Binder design against an IrrE N-terminal-like domain-containing protein from Burkholderiales

Target sequence: MMHAFRALPMKRAEIRVVAHNLRRSLGLEGRLWFPVLQLVEHAFPRLDKKYHFEVAEYDELGDSHGLTERDGDSVCIKIREDIYDRAYADEGRDRGTVAHEAGHYLLHARSPALHRHFGGELKSYEDPEWQAKAFQGELLVPKHLVVGMSAVDVTRECGVSYDAAEYQLKPYAAGK
Starting binder sequence, 76 residues: MEEKLKKIEEAKSQEELIEEMKKVADYLVKTKDKEGMKEFIKFLKKISPAAIFLLMGHMTPEERAEFLFFISEVQE

In silico complex, binder last:
Amino acid sequence: MMHAFRALPMKRAEIRVVAHNLRRSLGLEGRLWFPVLQLVEHAFPRLDKKYHFEVAEYDELGDSHGLTERDGDSVCIKIREDIYDRAYADEGRDRGTVAHEAGHYLLHARSPALHRHFGGELKSYEDPEWQAKAFQGELLVPKHLVVGMSAVDVTRECGVSYDAAEYQLKPYAAGK
Amino acid sequence: MEEKLKKIEEAKSQEELIEEMKKVADYLVKTKDKEGMKEFIKFLKKISPAAIFLLMGHMTPEERAEFLFFISEVQE
């Protein structure tokens, strides 16, 4: 029986701090468009000797667009080849997939997993997939830079899908 | 040092994690302990790559530049 794992609790604001500081550490604090492929292909290997990035063939990943795998101390982000090619061509949905896996690497790859608590709920801020999705949005759509921008503007300037722009702007408009 | 690193591993919130990490980083900068800083960076990478970026958010620009220099040395 596969048990559901919960992550170290991280609310959206805490995830925003990680994304913001990542941008700052790369000198990108003021830039709307984030170079997410350069992050996973070049920045992470320079920061972490045990990190690897691979473009995986279609038959290796099947219906999975990407994944983050742990093997002892080593961690590998794998992106399916068609997703990688589209992200390289600046397609926003596919760039989002890459950012999602970067979130798993940063937040989950080596963190201790907590046991599923039977009878208890798994709060969003304990759910690894929610956290990775939140990281994807916070990284690609930087709250402090998109004040007053429309979803169309965010799509264009941040290089995300329109759906992702709308999704991320909603909590921002609510002061979150 | 070992006791301080243990507190980092045992942190129960992001705020506590950041506080304990900053104490170690400040001590290592104050004492100019370059080898200790490299060991600290290796420790942070082992427990969570995100910890490095959380810590940097609580540094001045000068502290962050020095910290990034040490990060590059650990990779070499």

All structures and binding effects described here are computational predictions; no experimental measurements were used.

Trial 1. The edit is A50F, in helix 4 of the binder, made on the starting design, which serves as the first reference. It is predicted to impair binding, so the starting design remains the reference. The change replaces a very small side chain with a large aromatic one. Neither the starting design nor the edited one settles into a placement on the target that can be trusted, so no contact can be compared before and after. The modelled contacts therefore don't explain the result, and at this stage it says only that phenylalanine is disfavored at position 50.

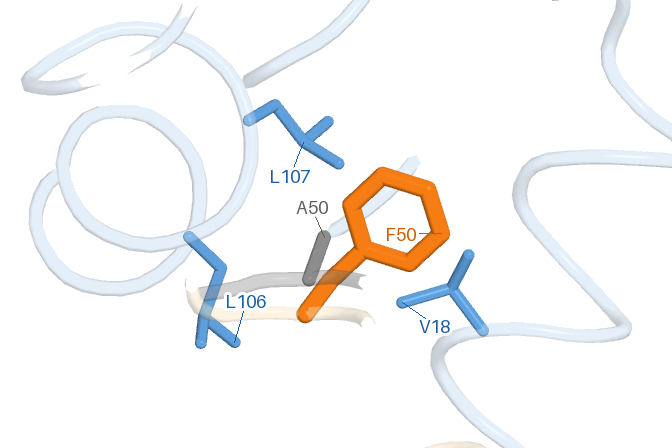
A50F in close-up, with the old side chain in gray, the new one in orange and the target's V18, L106 and L107 in blue. Each close-up shows one of several predicted models, with close polar atoms joined by dashes; the description keeps to bonds found in a majority of the models.

Trial 2. The edit is F53M, also in helix 4 of the binder and again on the starting design. Binding is predicted to be impaired, and the reference stays as it was. Methionine keeps the side chain nonpolar and fairly large but gives up the aromatic ring. As before, the placement on the target is too uncertain, with either residue, to say what position 53 touches. The loss of the ring may matter, but there are no reliable contacts here to support that reading.

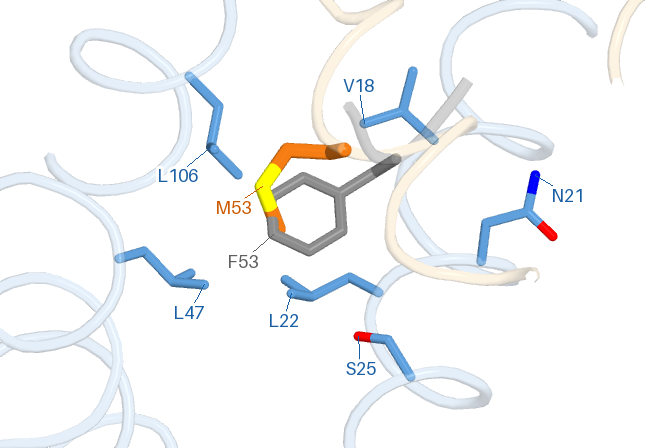
F53M in close-up, with the target's V18, N21, L22, S25, L47 and L106.

Trial 3. The edit is H58F, toward the end of helix 4 of the binder. It is predicted to improve binding, and the design carrying F58 becomes the new reference. Histidine 58 had no contact that could be read, because the starting design had no dependable placement. Phenylalanine 58 comes only lightly against the target's N21. So slight a contact doesn't account for the gain on its own. The edit adds nonpolar aromatic surface, but how that helps can't be told from the contacts.

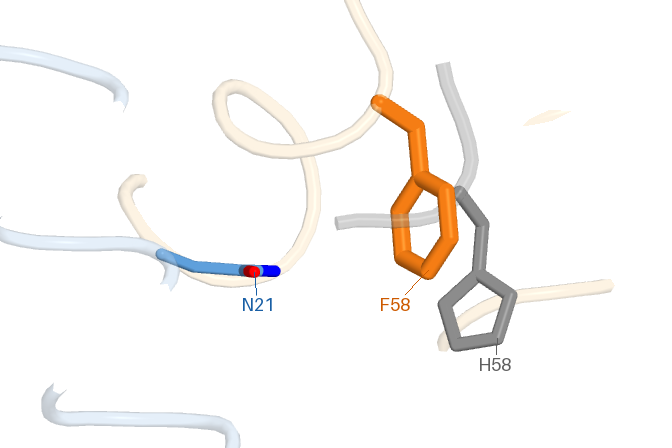
H58F in close-up, with the target's N21.

Trial 4. The edits are K46E + Q75N, the first in helix 3 of the binder and the second in helix 5, near the C-terminus. Together they are predicted to improve binding, and both are carried into the new reference. K46 lay at the fringe of the target's R110; E46 is still at the fringe, now near both R6 and R110. Q75 had no lasting contact, whereas the side chain of N75 hydrogen-bonds to the backbone of the target's R46 and packs against K49. Swapping a positive charge for a negative one beside two arginines probably suits the target's charge, but the pair was tried only together, so the gain can't be divided between them.

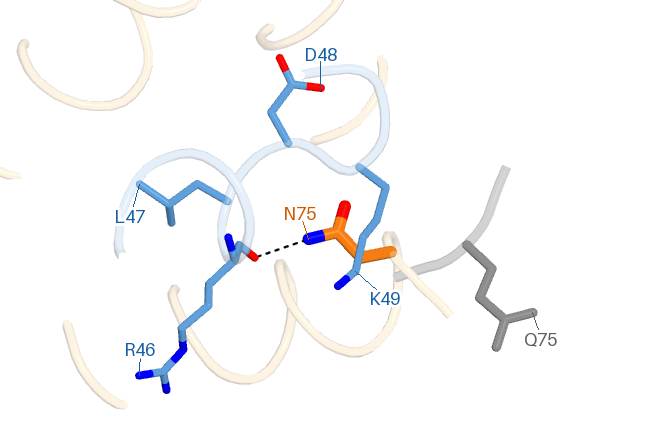
Q75N in close-up, with the target's R46, L47, D48 and K49.

Trial 5. The edit is K45L, in helix 3 of the binder. It is predicted to improve binding, and L45 joins the reference. The lysine made only glancing contact with the target's L47, D48 and R110. The leucine packs firmly against L47, a match of nonpolar side chains that likely contributes to the gain. There is also a change at a distance: the side chain of the binder's N75 now hydrogen-bonds to the backbone of the target's L47 and K49 as well.

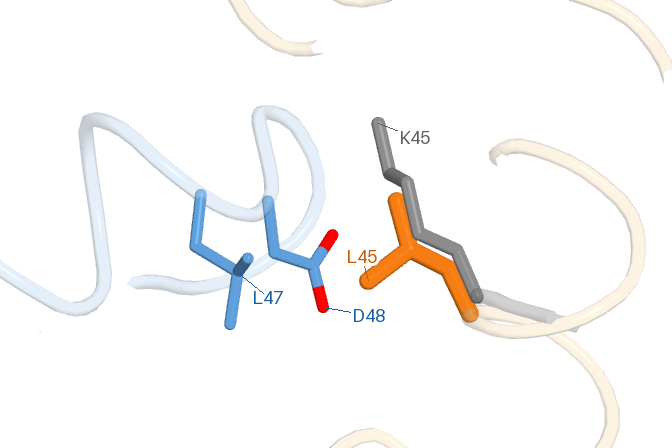
K45L in close-up, with the target's L47 and D48.

Trial 6. The edits are S48H + G57D, one in the loop just before helix 4 of the binder and one within that helix. The pair is predicted to impair binding strongly, and the reference is unchanged. In the reference, the side chain of S48 hydrogen-bonds to the backbone of the target's L106, and the backbone of G57 hydrogen-bonds to R24 and S25. H48 instead packs against L8 and L107, while D57 packs against V17 and hydrogen-bonds to N21. The whole binder shifts, Q14 loses its contacts with E14, and F53 loses S25, although A50 gains V18. Both new side chains are much larger than the old ones, which may be what displaces the binder; the separate effect of each is unknown.

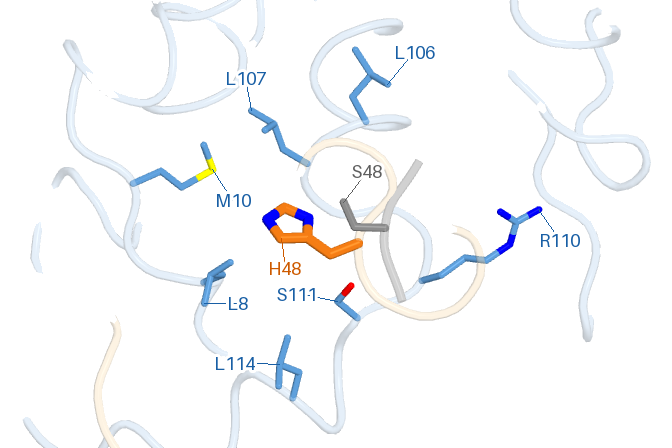
S48H in close-up, with the target's L8, M10, L106, L107, R110, S111 and L114.

Trial 7. The edit is S48N, in the same binder loop, this time alone. Binding is predicted to be impaired, and S48 is kept in the reference. Asparagine is polar, like serine, yet the hydrogen bond to the backbone of L106 disappears and N48 packs against the target's F5. The binder moves again: I47 also picks up F5, while F53 loses S25 and the backbone of L54 loses its hydrogen bond to N21. Since polarity is retained, the larger size of asparagine is the likelier problem.

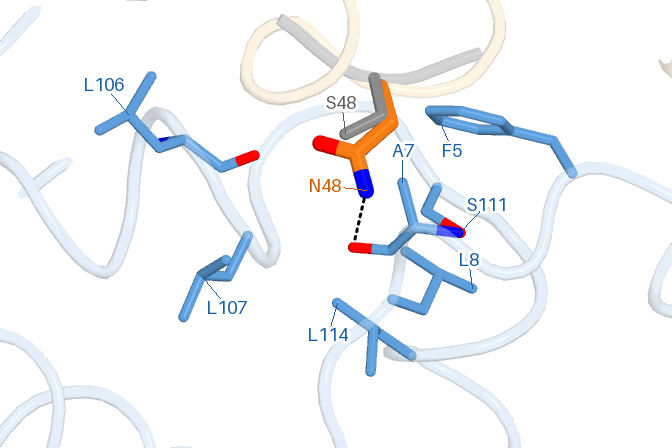
S48N in close-up, with the target's F5, A7, L8, L106, L107, S111 and L114.

Trial 8. The edit is A50I, returning to helix 4 of the binder now that the contacts there can be read. It is predicted to impair binding strongly, and A50 stays in the reference. The alanine packs against the target's L106, and the two residues share a backbone-to-backbone hydrogen bond. Isoleucine loses both interactions and packs against V18 instead. Q14 gains a contact with V17, but F53 loses S25. The target offers nonpolar surface here, so the added bulk, rather than any mismatch in polarity, is the probable fault.

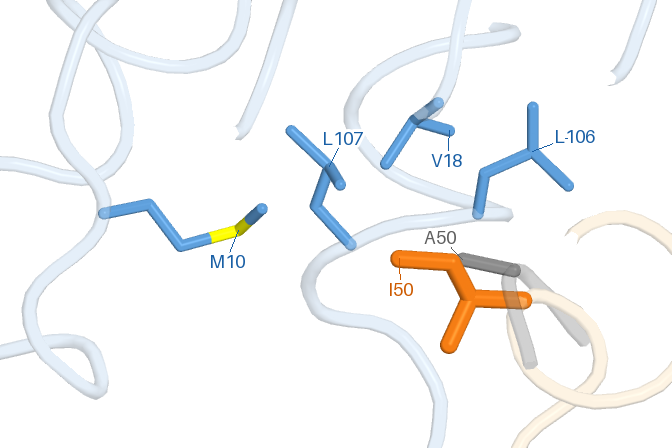
A50I in close-up, with the target's M10, V18, L106 and L107.

Trial 9. The edits are F53M + L54A, neighbors in helix 4 of the binder. Together they are predicted to impair binding strongly, and neither is carried forward. F53 packs against the target's L22, S25, F44, L47 and L106; M53 keeps all of these but L106. L54 packs against V17 and V18, and its backbone hydrogen-bonds to N21; A54 touches F5 and N21 instead. The binder shifts, losing the Q14 contacts with E14 and the backbone bond between A50 and L106, despite new contacts from L45, M56 and R64. Less nonpolar side chain at position 54 probably hurts, but the two edits can't be separated.

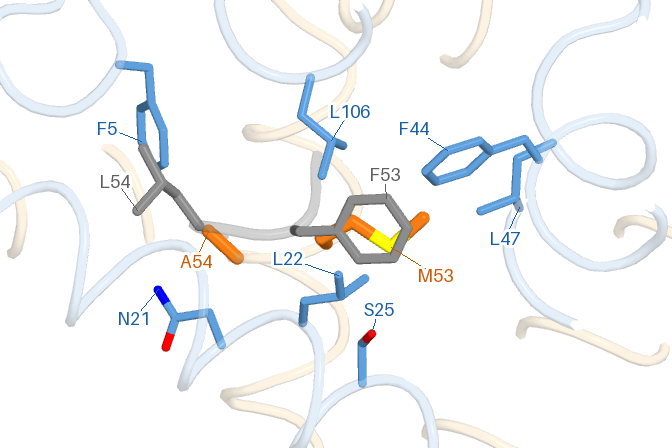
F53M + L54A in close-up, with the target's F5, N21, L22, S25, F44, L47 and L106.

Trial 10. The edit is E76P, at the last residue of the binder. It is predicted to impair binding, and E76 remains in the reference. Both the glutamate and the proline only graze the target's K49. Elsewhere, L45 gains packing against D48 and a backbone hydrogen bond to R110, while F53 loses S25 and N75 loses its hydrogen bond to the backbone of K49. The proline removes a negative charge near a lysine, which may contribute, but these mixed contacts don't clearly explain the outcome.

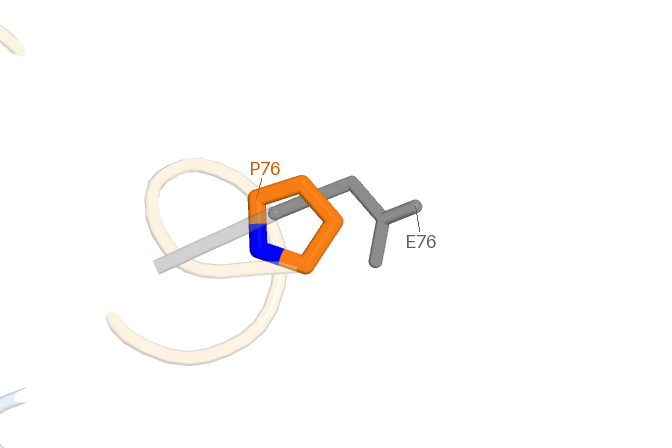
E76P in close-up, with no target residue close enough to be drawn.

Trial 11. The edits are E9L + S72L, the first in helix 1 of the binder and the second in helix 5. The pair is predicted to improve binding, and both leucines enter the new reference. Position 9 has no lasting contact with the target before or after. S72 had none either, but L72 packs against the target's R46. Q14 also gains V17, and L45 gains packing against D48 and a backbone hydrogen bond to R110, while N75 gives up its bond to the backbone of R46. The longer side chain at position 72 plausibly helps by covering R46, yet a contribution from L9 can't be excluded.

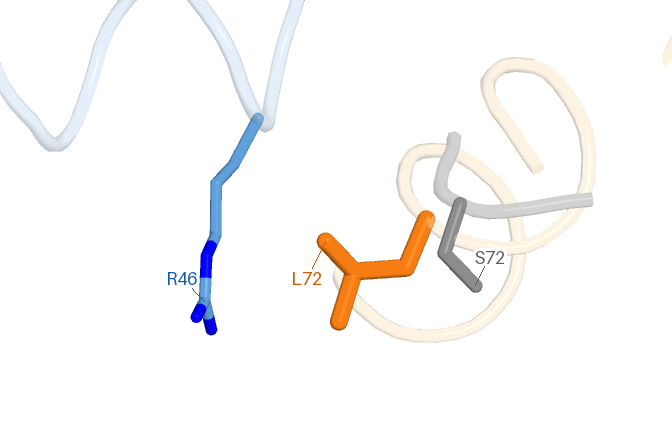
S72L in close-up, with the target's R46.

Trial 12. The edits are Q14A + R64I, in helix 2 and helix 5 of the binder. Together they are predicted to impair binding, and the reference keeps Q14 and R64. The side chain of Q14 hydrogen-bonds to the backbone of the target's E14 and packs against E14 and V17; A14 keeps only the packing on E14. R64 packs against R24 and S25, whereas I64 merely brushes R24. The binder shifts, and new packing by L45 and A50 comes with the loss of F53's contact with F44 and L54's backbone bond to N21. Alanine has no polar side chain to replace glutamine's hydrogen bond, a likely part of the cost, though the share due to R64I is unknown.

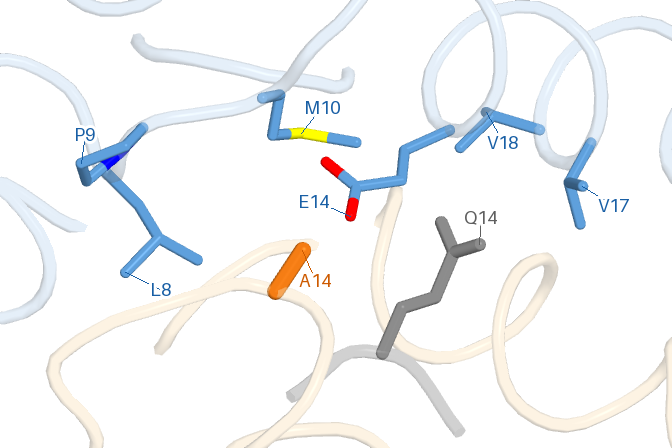
Q14A in close-up, with the target's L8, P9, M10, E14, V17 and V18.

Trial 13. The edits are S48N + R64I, in the loop before helix 4 and in helix 5 of the binder. The combination is predicted to impair binding, so neither is adopted. N48 again loses the hydrogen bond to the backbone of L106, this time packing against L107, and I64 again has only a faint contact with R24. With the accompanying shift, Q14 and L54 both lose V17, and F53 loses F44 while its backbone gains a hydrogen bond to N21. The larger residue at position 48 fits poorly here too, it seems, but the pair doesn't show how much R64I adds.

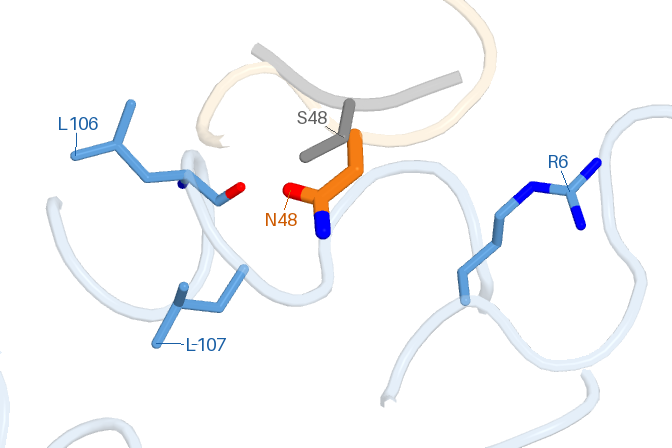
S48N in close-up, with the target's R6, L106 and L107.

Trial 14. The edits are S13D + Q14A, side by side at the start of helix 2 of the binder, with S13 in the loop leading into it. They are predicted to impair binding strongly, and the reference stands. S13 had no lasting contact; D13 only skims L8 and P9. A14 loses the side-chain hydrogen bond to the backbone of E14 and the packing on V17, though it packs against M10 and E14 and forms a backbone-to-backbone bond with P9. The binder shifts, and helix 4 loses F53's contact with F44 and the backbone bonds from L54 to N21 and from G57 to S25. Losing glutamine's polar side chain is again a plausible cost, but S13D may share the blame.

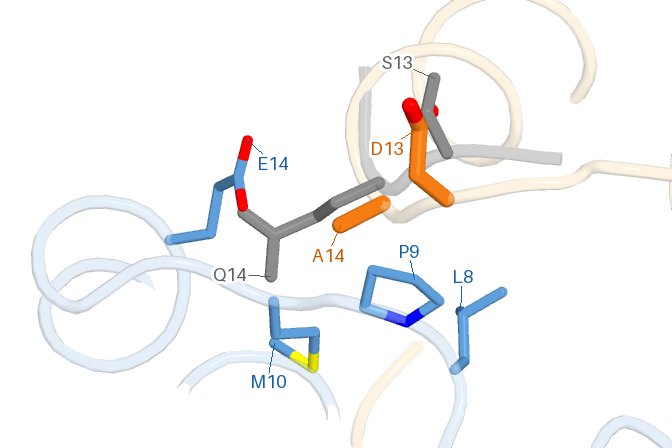
S13D + Q14A in close-up, with the old binder laid onto the new pose and the target's L8, P9, M10 and E14.

Trial 15. The edits are A50Y + I71N, in helix 4 and helix 5 of the binder. Together they are predicted to impair binding strongly, and the reference is retained. Y50 still packs against L106, adds V18 and hydrogen-bonds to N21, but the backbone bond to L106 is gone. I71 packs against the target's L47, while N71 has no lasting contact. The binder shifts and Q14 loses E14 and V17. Putting a polar residue where a nonpolar one met L47 is a probable cost, and the bulk at position 50 may be another; the trial can't weigh them.

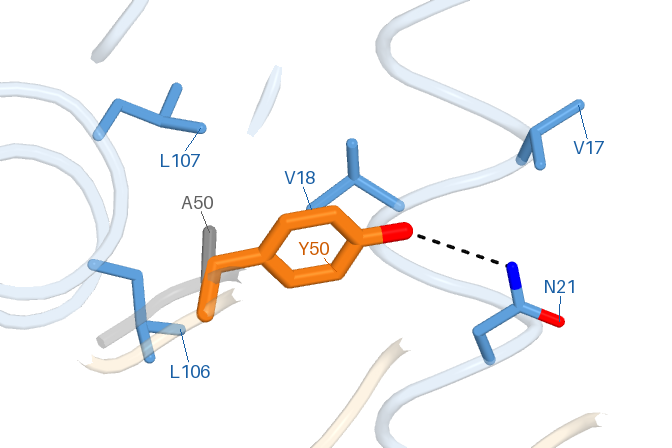
A50Y in close-up, with the target's V17, V18, N21, L106 and L107.

The best design is the one reached in trial 11, carrying E9L, K45L, K46E, H58F, S72L and Q75N. It is predicted to bind far better than the starting design, and its modelled placement on the target is now confident.

Final binder sequence: MEEKLKKILEAKSQEELIEEMKKVADYLVKTKDKEGMKEFIKFLLEISPAAIFLLMGFMTPEERAEFLFFILEVNE

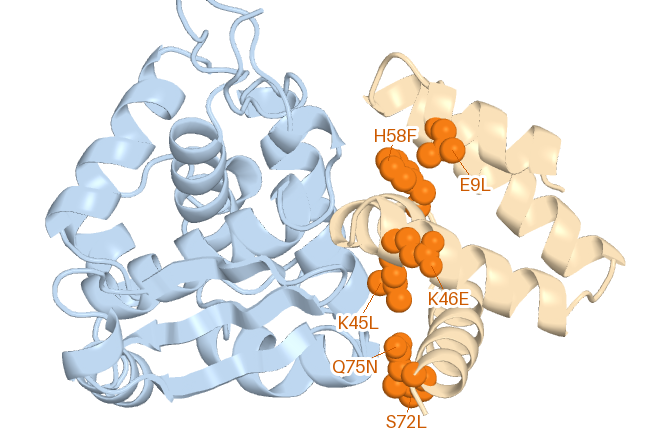
The whole final complex, with the target in pale blue, the binder in pale orange and the side chains that differ from the start as orange spheres.

What this target wants from a binder, as far as the predictions go, is a helix 4 that sits closely on a largely nonpolar surface. F53 and L54 supply the nonpolar bulk, meeting the target's V17, V18, L22, F44, L47 and L106. The predictions favor keeping both, although L54 was tested only alongside F53M. Position 50 should stay small: phenylalanine, isoleucine and tyrosine are all disfavored, the last in a pair. Position 48 favors serine, small and able to hydrogen-bond to the backbone of L106; asparagine fails alone, and histidine fails in a pair. Glycine at 57 looks worth keeping, but its only replacement also came in a pair.

Around this core, the predictions favor a polar side chain at position 14 to reach the backbone of the target's E14, and arginine at 64 beside R24 and S25, though both were changed only in combinations. Toward the target's R46 to K49, leucine at 45 is favored on its own evidence, while leucine at 72, asparagine at 75 and a nonpolar residue at 71 have support only from paired edits. Phenylalanine at 58 is favored for reasons the contacts leave open. The things to avoid are added bulk at positions 48 and 50, and edits that cost helix 4 its nonpolar packing or its backbone hydrogen bonds.